The target was a DUF397 domain-containing protein from Actinomycetes, and the sequence used may represent one domain of it. The site was a largely nonpolar patch of strands and adjoining loops, bound in the model by CDR2 and CDR3 of a nanobody. All structures and binding effects described here were computed estimates, and only experiments could confirm them.

Target sequence: MRENVEFECGRSGEWRVSSFCQPGSCVEVKITPAGVLVRDSKVDAGPVLVFTDEEWIVFIAGVRAGEFDIG

Starting nanobody: QVQLVESGGGSVQAGGSLRLSCAASGTINSSYLVGWFRQAPGKEREGVAALYESVGLIYYADSVKGRFTVSLDNAKNTVYLQMNSLKPEDTALYYCAATNSRLFGPSDEGSYDYWGQGTQVTVSA

Co-folded model of the target and the binder:
Amino acid sequence: MRENVEFECGRSGEWRVSSFCQPGSCVEVKITPAGVLVRDSKVDAGPVLVFTDEEWIVFIAGVRAGEFDIG
Amino acid sequence: QVQLVESGGGSVQAGGSLRLSCAASGTINSSYLVGWFRQAPGKEREGVAALYESVGLIYYADSVKGRFTVSLDNAKNTVYLQMNSLKPEDTALYYCAATNSRLFGPSDEGSYDYWGQGTQVTVSA
Repeated sequence: MRENVEFECGRSGEWRVSSFCQPGSCVEVKITPAGVLVRDSKVDAGPVLVFTDEEWIVFIAGVRAGEFDIG
Repeated sequence: QVQLVESGGGSVQAGGSLRLSCAASGTINSSYLVGWFRQAPGKEREGVAALYESVGLIYYADSVKGRFTVSLDNAKNTVYLQMNSLKPEDTALYYCAATNSRLFGPSDEGSYDYWGQGTQVTVSA
């Protein structure tokens, strides 16, 4: 039974933030059949970037490998 | 390559309704962001509503939320703006705009590449 939103949950069509995100300052991601959207949670109706599934998959692989870690 | 033609403007009393249409010649489909903008006398043009259907993105300005509805008819290659409960403050020249850019602000006029000529909406008290 799914009671929690999780990173690997894979819910599509909704804007999501990481469960680790502190209130008020998050990267928002929307995964759709037509692409992956990214925006800043601090700006209502702010700029949106669209990526292909392939681009996103590779980005996530790099994230998991620590390639984008700060510090 | 894309031409947009608005229609459906006119005069109506406050509390009334109008439906604007934006017919596209060329390929406007669910993979385009389509937006509605308006410019009232003496004011800057502002974003009213936007729809990017294939990714499920919908935007409304706060001043029109709950009163205006944007929709797309893919078969007719036409975007609609249903305007209900109209107020004198809604009086403006209404523009349809579109883009297939992969970076956009839904209410940012600079994000849109194609523009219609505008259709006048006048709401009398």

Residues were numbered sequentially along each chain, with no antibody numbering scheme. In the starting model, CDR2 residues Val55 and Gly56 made backbone hydrogen bonds to target Lys30. In CDR3, Arg102 and Phe104 paired their backbones with target Val50 and Val48, while Leu103 between them rested on target Leu49. The nanobody's Tyr59 and Pro106 lay against target Ala45. Each trial was made from, and compared with, the current lead, which at first was this design.

Trial 1 changed Arg102 to Pro in CDR3. Predicted binding was reduced, and the variant could not be placed on the target with confidence. Arginine had hydrogen-bonded to the backbone of target Val50, including a link between the two main chains. Proline lacks an amide hydrogen and restricts the backbone, so it may have disrupted that pairing. The starting design was kept.

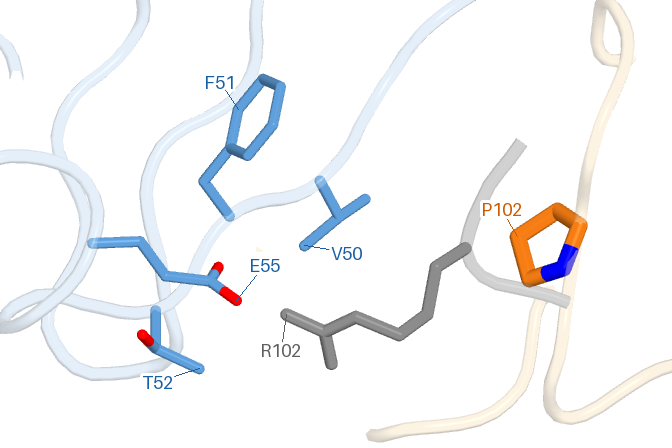
Arg102 to Pro, laid onto the earlier design's pose near target Val50, Phe51, Thr52 and Glu55, with the old side chain gray, the new one orange and target residues blue. Here and below, any dashes link polar atoms that lie close in one sampled model; the text follows the consensus of the predictions, so the two can differ.

Trial 2 changed Val55 to Phe in CDR2, and the modelled interaction got stronger. Valine had touched target Thr32 and Leu37 and made a backbone hydrogen bond to Lys30. In this model phenylalanine gave up the Thr32 contact and the hydrogen bond, but spread across target Ala34, Gly35, Leu37 and Val50. The broad ring probably covered nonpolar surface that valine could not reach. This variant became the current lead.

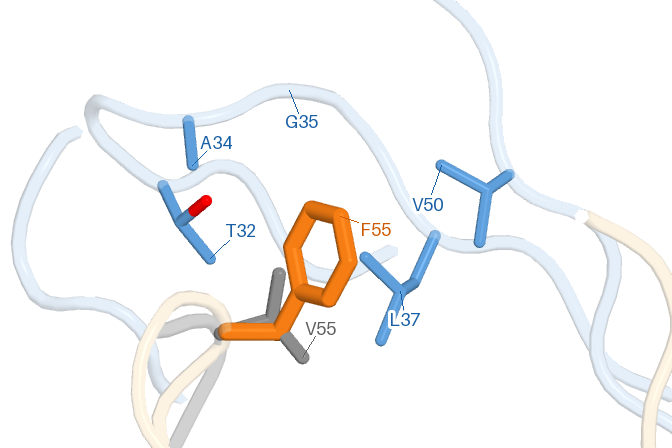
Val55 to Phe beside target Thr32, Ala34, Gly35, Leu37 and Val50.

In trial 3, Gly105 to Thr in CDR3 raised predicted affinity. Glycine had only grazed the target loop from Ala45 to Pro47, whereas threonine settled against Gly46. A small side chain may have filled a gap there, and its branching may also have steadied CDR3. Thr105 was carried forward.

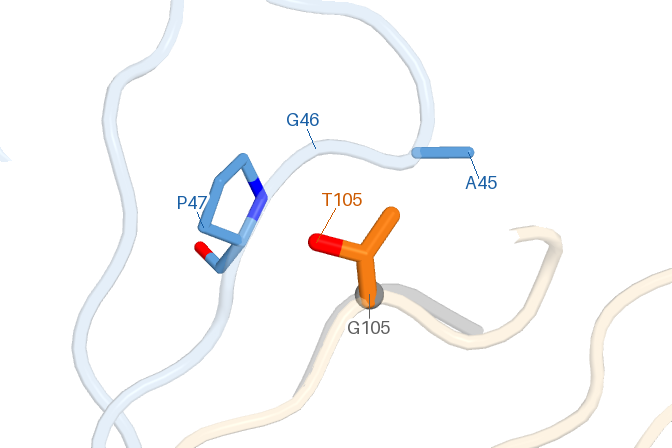
Gly105 to Thr next to target Ala45, Gly46 and Pro47.

Trial 4 changed Phe104 to Tyr in CDR3 and gave a large predicted loss, with no reliable model of the complex. Phenylalanine had both paired its backbone with target Val48 and leaned on that residue. Tyrosine adds only a hydroxyl, which can be costly to bury in nonpolar surroundings, but without a trustworthy pose the cause stayed uncertain. The substitution was dropped.

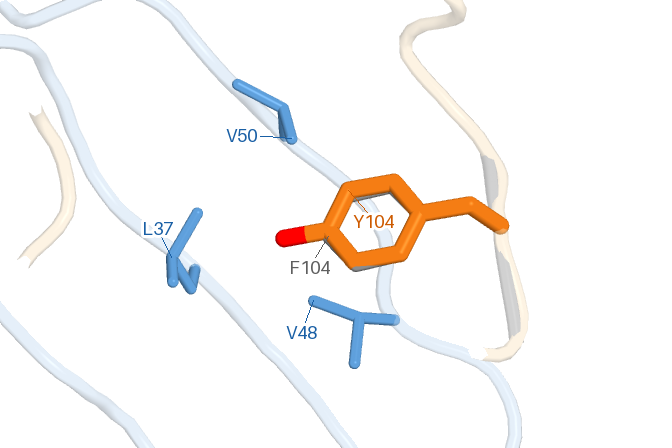
Phe104 to Tyr with target Leu37, Val48 and Val50.

Trial 5 combined Arg102 to His with Phe104 to Tyr. Predicted affinity fell sharply, and the binding pose was again uncertain. The original residues had held target Val50 and Val48 through backbone hydrogen bonds and close packing. Tyr104 alone had already caused a large predicted loss in this background, so the result said little about histidine. Neither substitution was kept.

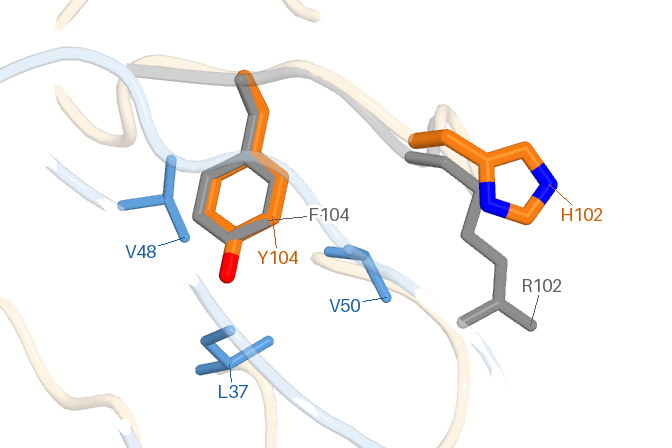
Arg102 to His and Phe104 to Tyr near target Leu37, Val48 and Val50.

Trial 6 paired Phe55 to Val with Thr105 to Asp, and the modelled interaction got much weaker. Valine retained target Ala34 and Leu37 and made backbone hydrogen bonds to Ser12 and Lys30, but lost the ring's contacts with Gly35 and Val50. Aspartate lay against target Gly46 as threonine had. Elsewhere, the nanobody's Leu57 gained contact with target Leu37, and its Phe104 with Val50. Given trial 2, removing the ring probably contributed, though the new charge at 105 may also have mattered. The current lead stood.

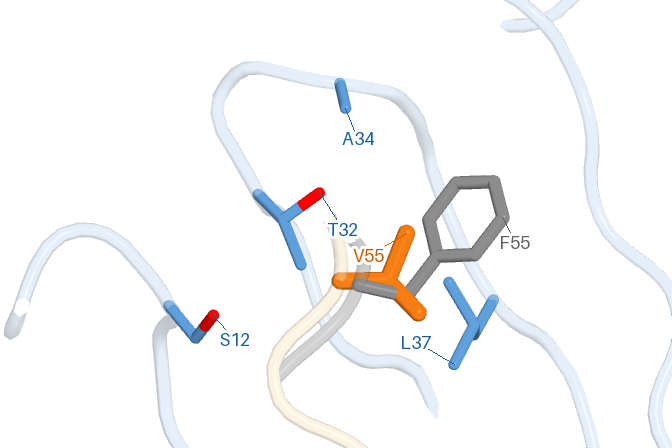
Phe55 to Val, with the old binder laid onto the new pose, near target Ser12, Thr32, Ala34 and Leu37.

Trial 7 changed Leu57 to Glu in CDR2 and Pro106 to Trp in CDR3, for a predicted gain. Leucine had sat loosely near target Trp15, Leu37 and Val48. Glutamate formed a salt bridge with target Lys30, hydrogen-bonded to Trp15, and lay against Trp15 and Leu37. Trp106, like the proline before it, only skimmed the target near Ala45. The nanobody's Phe104 picked up target Val50, while its Tyr59 left Ala45. The contacts pointed to glutamate, whose charged tip and nonpolar stem both suited this spot, but neither substitution was tested alone. Both entered the current lead.

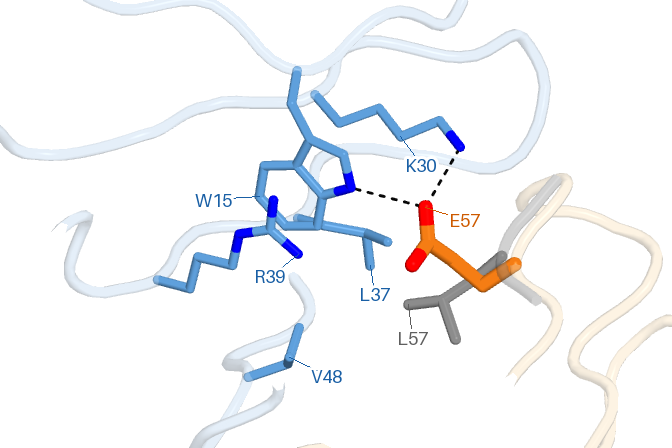
Leu57 to Glu among target Trp15, Lys30, Leu37, Arg39 and Val48.

With Phe104 to Leu in trial 8, predicted affinity was far lower. Leucine preserved the backbone bond to target Val48 but lost the ring's packing against Val48 and Val50. The nanobody's Tyr52 came into contact with Val50, evidently without making up the difference. Being nonpolar thus seemed insufficient at 104, where the reach and flat face of a ring probably mattered. Phe104 stayed.

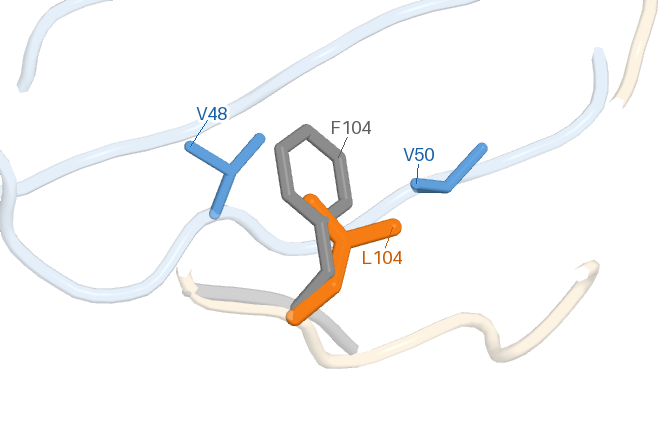
Phe104 to Leu beside target Val48 and Val50.

Trial 9 changed Ser101 to Tyr in CDR3 and left predicted binding essentially unchanged. Both residues had only marginal contact with target Val50, so the added ring found nothing substantial to cover. Neighboring Arg102 lost a hydrogen bond to the Val50 backbone with no evident net cost. The substitution was not adopted.

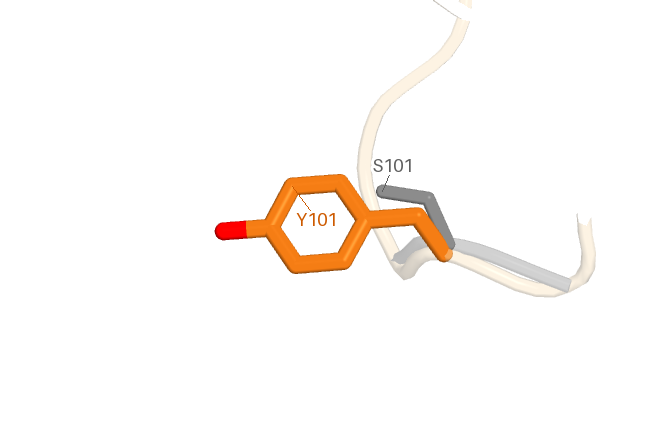
Ser101 to Tyr, with no target residue close enough to be drawn.

Trial 10 made two CDR2 substitutions, Ser54 to Tyr and Glu57 to Asp, and predicted binding was greatly reduced. Tyrosine rested on target Ala34, which serine had only brushed. Aspartate kept the salt bridge to target Lys30 but lost the hydrogen bond to Trp15 and the packing against Trp15 and Leu37. The nanobody's Gly56 also lost its backbone bond to Lys30. Aspartate, one carbon shorter than glutamate, may have been unable to serve all these partners, although a penalty from Tyr54 could not be excluded. Both were discarded.

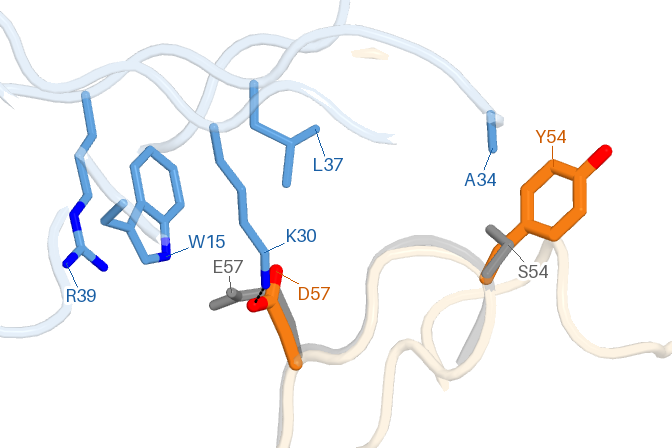
Ser54 to Tyr and Glu57 to Asp with target Trp15, Lys30, Ala34, Leu37 and Arg39.

In trial 11, Arg102 to Gly together with Trp106 to Asn produced a large predicted loss and no dependable pose. In the current lead, arginine had bonded to the backbone of target Val50 and formed a salt bridge with target Glu55, while tryptophan had scarcely reached Ala45. Glycine's flexibility might have loosened the backbone pairing, but the two substitutions could not be separated. The current lead was retained.

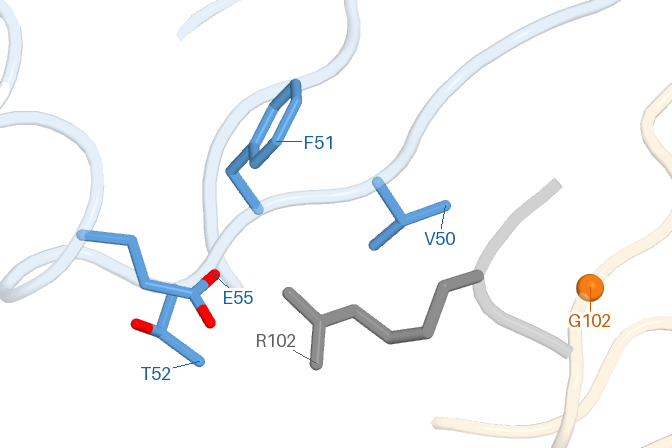
Arg102 to Gly, laid onto the earlier design's pose, near target Val50, Phe51, Thr52 and Glu55.

Trial 12 changed Phe104 to Ile and Thr105 to Ile, and predicted affinity fell steeply. Ile104 kept both the backbone bond and the packing with target Val48 but no longer reached Val50, which the nanobody's Tyr52 touched instead. Ile105 leaned on target Pro47, whereas threonine had only light contact with that loop in the current lead's model. The loss of Val50 at 104 echoed the leucine result and again suggested a need for a ring, though Ile105 could have shared the blame. Neither was carried forward.

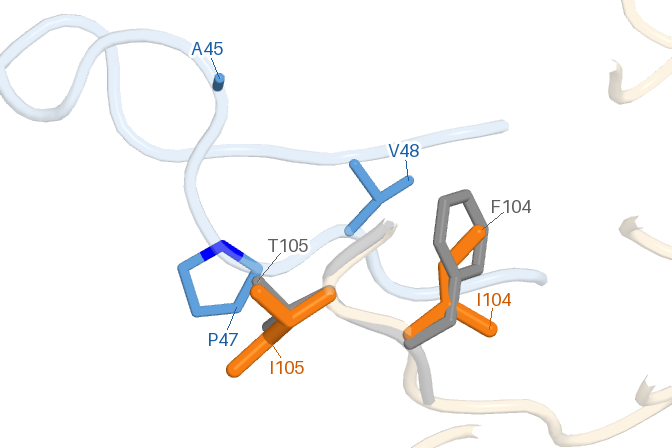
Phe104 to Ile and Thr105 to Ile, with the old binder laid onto the new pose, near target Ala45, Pro47 and Val48.

Trial 13 changed Phe55 to Leu, which made the modelled interaction much weaker. In the current lead, phenylalanine had covered target Thr32, Ala34, Gly35, Leu37 and Val50, with its backbone bonded to Lys30. Leucine held only Ala34 and Val50. The effect spread along CDR2, as Gly56 lost its bond to target Lys30 and Glu57 lost its hydrogen bond and packing with target Trp15. The ring therefore seemed to help seat the whole loop, and it was kept.

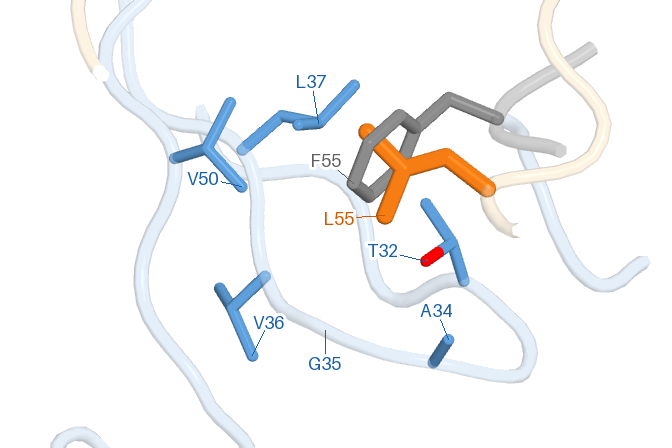
Phe55 to Leu against target Thr32, Ala34, Gly35, Val36, Leu37 and Val50.

Trial 14 combined Ser101 to Pro with Arg102 to His, and predicted binding was improved. Proline, like serine, hardly met target Val50. Histidine kept the main-chain pairing with Val50 but gave up arginine's additional hydrogen bond there and its salt bridge to target Glu55. The nanobody's Phe55 gained contact with target Val36. These contacts did not readily explain the gain. Proline may have stiffened CDR3 in a suitable shape, but neither substitution was isolated. The pair joined the current lead, showing that arginine's charge was dispensable in this setting.

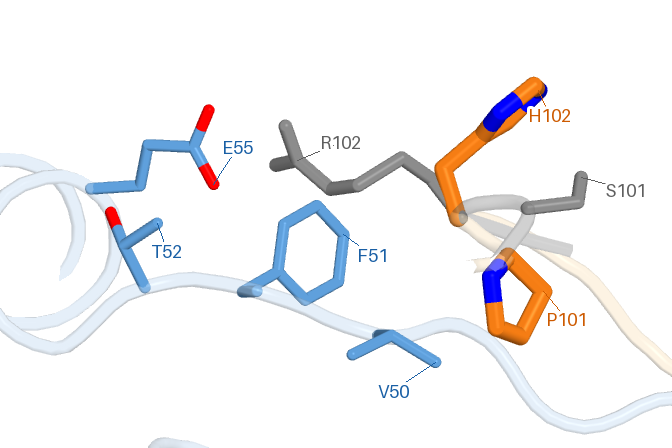
Ser101 to Pro and Arg102 to His near target Val50, Phe51, Thr52 and Glu55.

Trial 15 paired Leu103 to Ile with Phe104 to Tyr, and predicted affinity stayed about level. Isoleucine kept leucine's contact with target Leu49 and added Pro47. Tyrosine reproduced phenylalanine's backbone bond to target Val48 and its packing against Val48 and Val50. The contrast with trials 4 and 5 showed that the hydroxyl could be accommodated, perhaps because of Ile103 or the substitutions adopted since then. The current lead was not replaced.

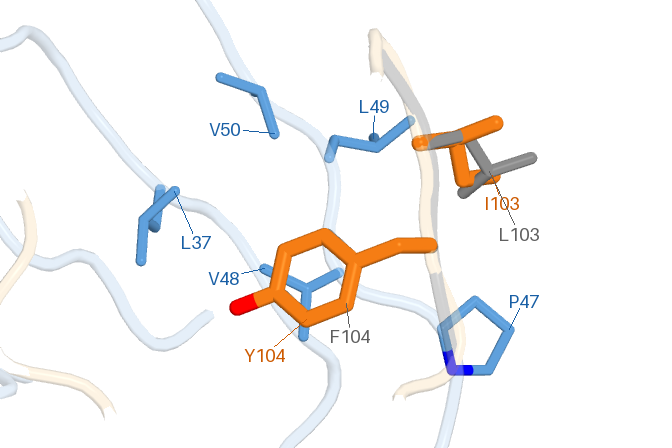
Leu103 to Ile and Phe104 to Tyr with target Leu37, Pro47, Val48, Leu49 and Val50.

For Phe55 to Asn in trial 16, predicted affinity was much lower. Asparagine kept the backbone bond to target Lys30 and the contact with Leu37, and it formed a hydrogen bond to Thr32. However, it abandoned target Ala34, Gly35, Val36 and Val50. A new polar bond apparently could not repay the loss of so much nonpolar coverage, and Phe55 remained.

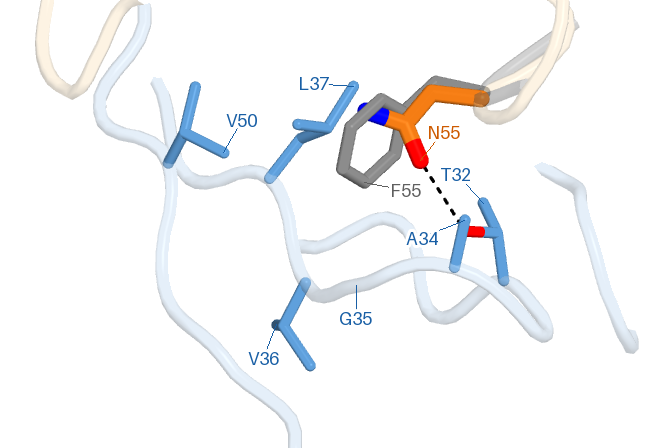
Phe55 to Asn beside target Thr32, Ala34, Gly35, Val36, Leu37 and Val50.

Trial 17 changed Tyr52 to Phe in CDR2, with no appreciable change in predicted binding. Either ring made only glancing contact with target Val50, suggesting that the hydroxyl contributed little at the interface. Tyr52 was left in place.

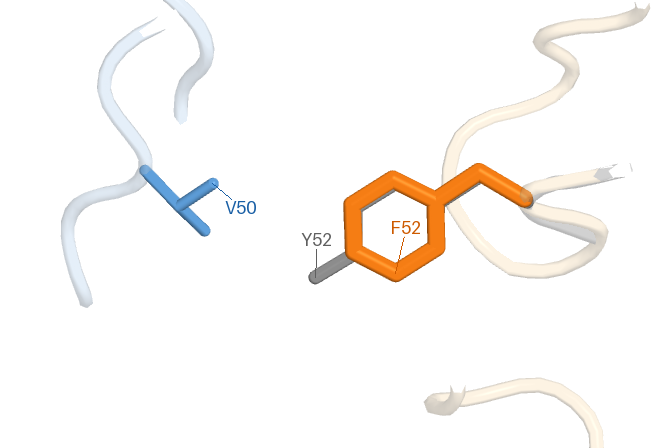
Tyr52 to Phe near target Val50.

Trial 18 tested Leu103 to Ile alone, and the modelled interaction was about as strong as before. Isoleucine again maintained the contact with target Leu49 and extended to Pro47. The two similarly sized nonpolar side chains seemed interchangeable here, and the extra contact brought no clear benefit. Leu103 was retained.

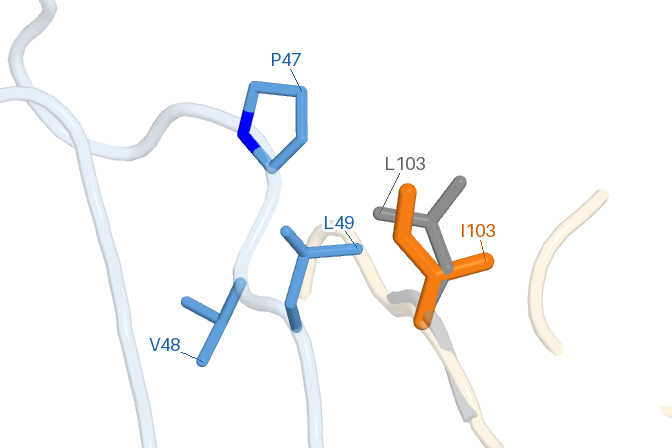
Leu103 to Ile against target Pro47, Val48 and Leu49.

Trial 19 brought together Tyr52 to Phe and Leu103 to Ile, leaving predicted affinity roughly the same. Phe52 stayed at the fringe of target Val50, and Ile103 added target Pro47 to the Leu49 contact, while the nanobody's Phe55 lost touch with target Val36. The two individually neutral substitutions showed no sign of cooperating, and neither was adopted.

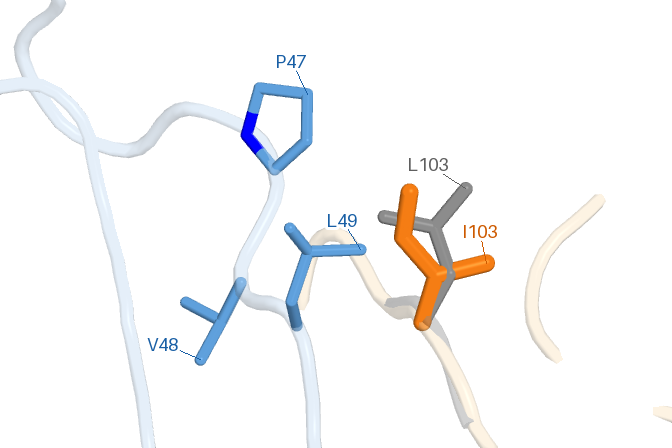
Leu103 to Ile, from the variant also carrying Tyr52 to Phe, with target Pro47, Val48 and Leu49.

The best design overall was the one from trial 14. It carried Val55 to Phe, Leu57 to Glu, Ser101 to Pro, Arg102 to His, Gly105 to Thr and Pro106 to Trp. Its predicted affinity was far higher than that of the starting nanobody, and its interface was modelled with confidence.

Final nanobody: QVQLVESGGGSVQAGGSLRLSCAASGTINSSYLVGWFRQAPGKEREGVAALYESFGEIYYADSVKGRFTVSLDNAKNTVYLQMNSLKPEDTALYYCAATNPHLFTWSDEGSYDYWGQGTQVTVSA

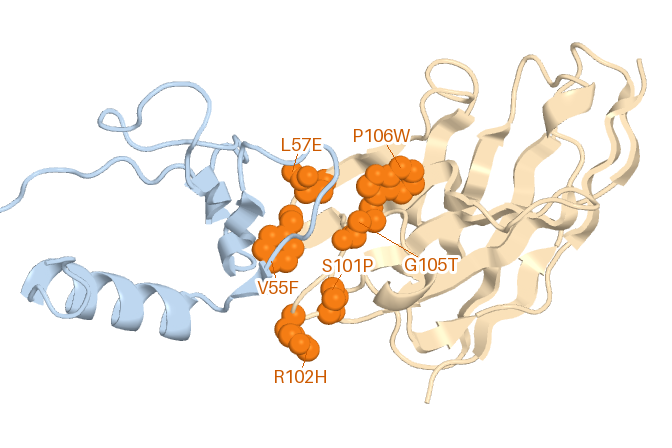
The whole final complex, with the target pale blue, the nanobody pale orange and the side chains that differ from the start shown as orange spheres.

Against this target, the predictions favored an interface carried by nanobody positions 55 to 57 and 102 to 104. In CDR2, they favored phenylalanine at 55, spread over target Thr32, Ala34 to Leu37 and Val50, with the backbones of 55 and Gly56 bonded to target Lys30. At 57 they favored glutamate, long enough to reach both Lys30 and Trp15 of the target while resting on Leu37.

In CDR3, the predictions favored intact backbone pairing from 102 and 104 to target Val50 and Val48. Arginine served at 102, as did histidine following Pro101, and either leucine or isoleucine at 103 covered target Leu49. Position 104 called for an aromatic ring, most dependably phenylalanine, since tyrosine was tolerated only in one later combination. Threonine was preferred to glycine at 105, while the changes tried at 52 and the tyrosine at 101 offered nothing. The predictions argued against smaller or polar residues at 55, aliphatic residues at 104 and proline at 102. They also cautioned against aspartate at 57 or 105 and glycine at 102, though each of these was tried only alongside another substitution.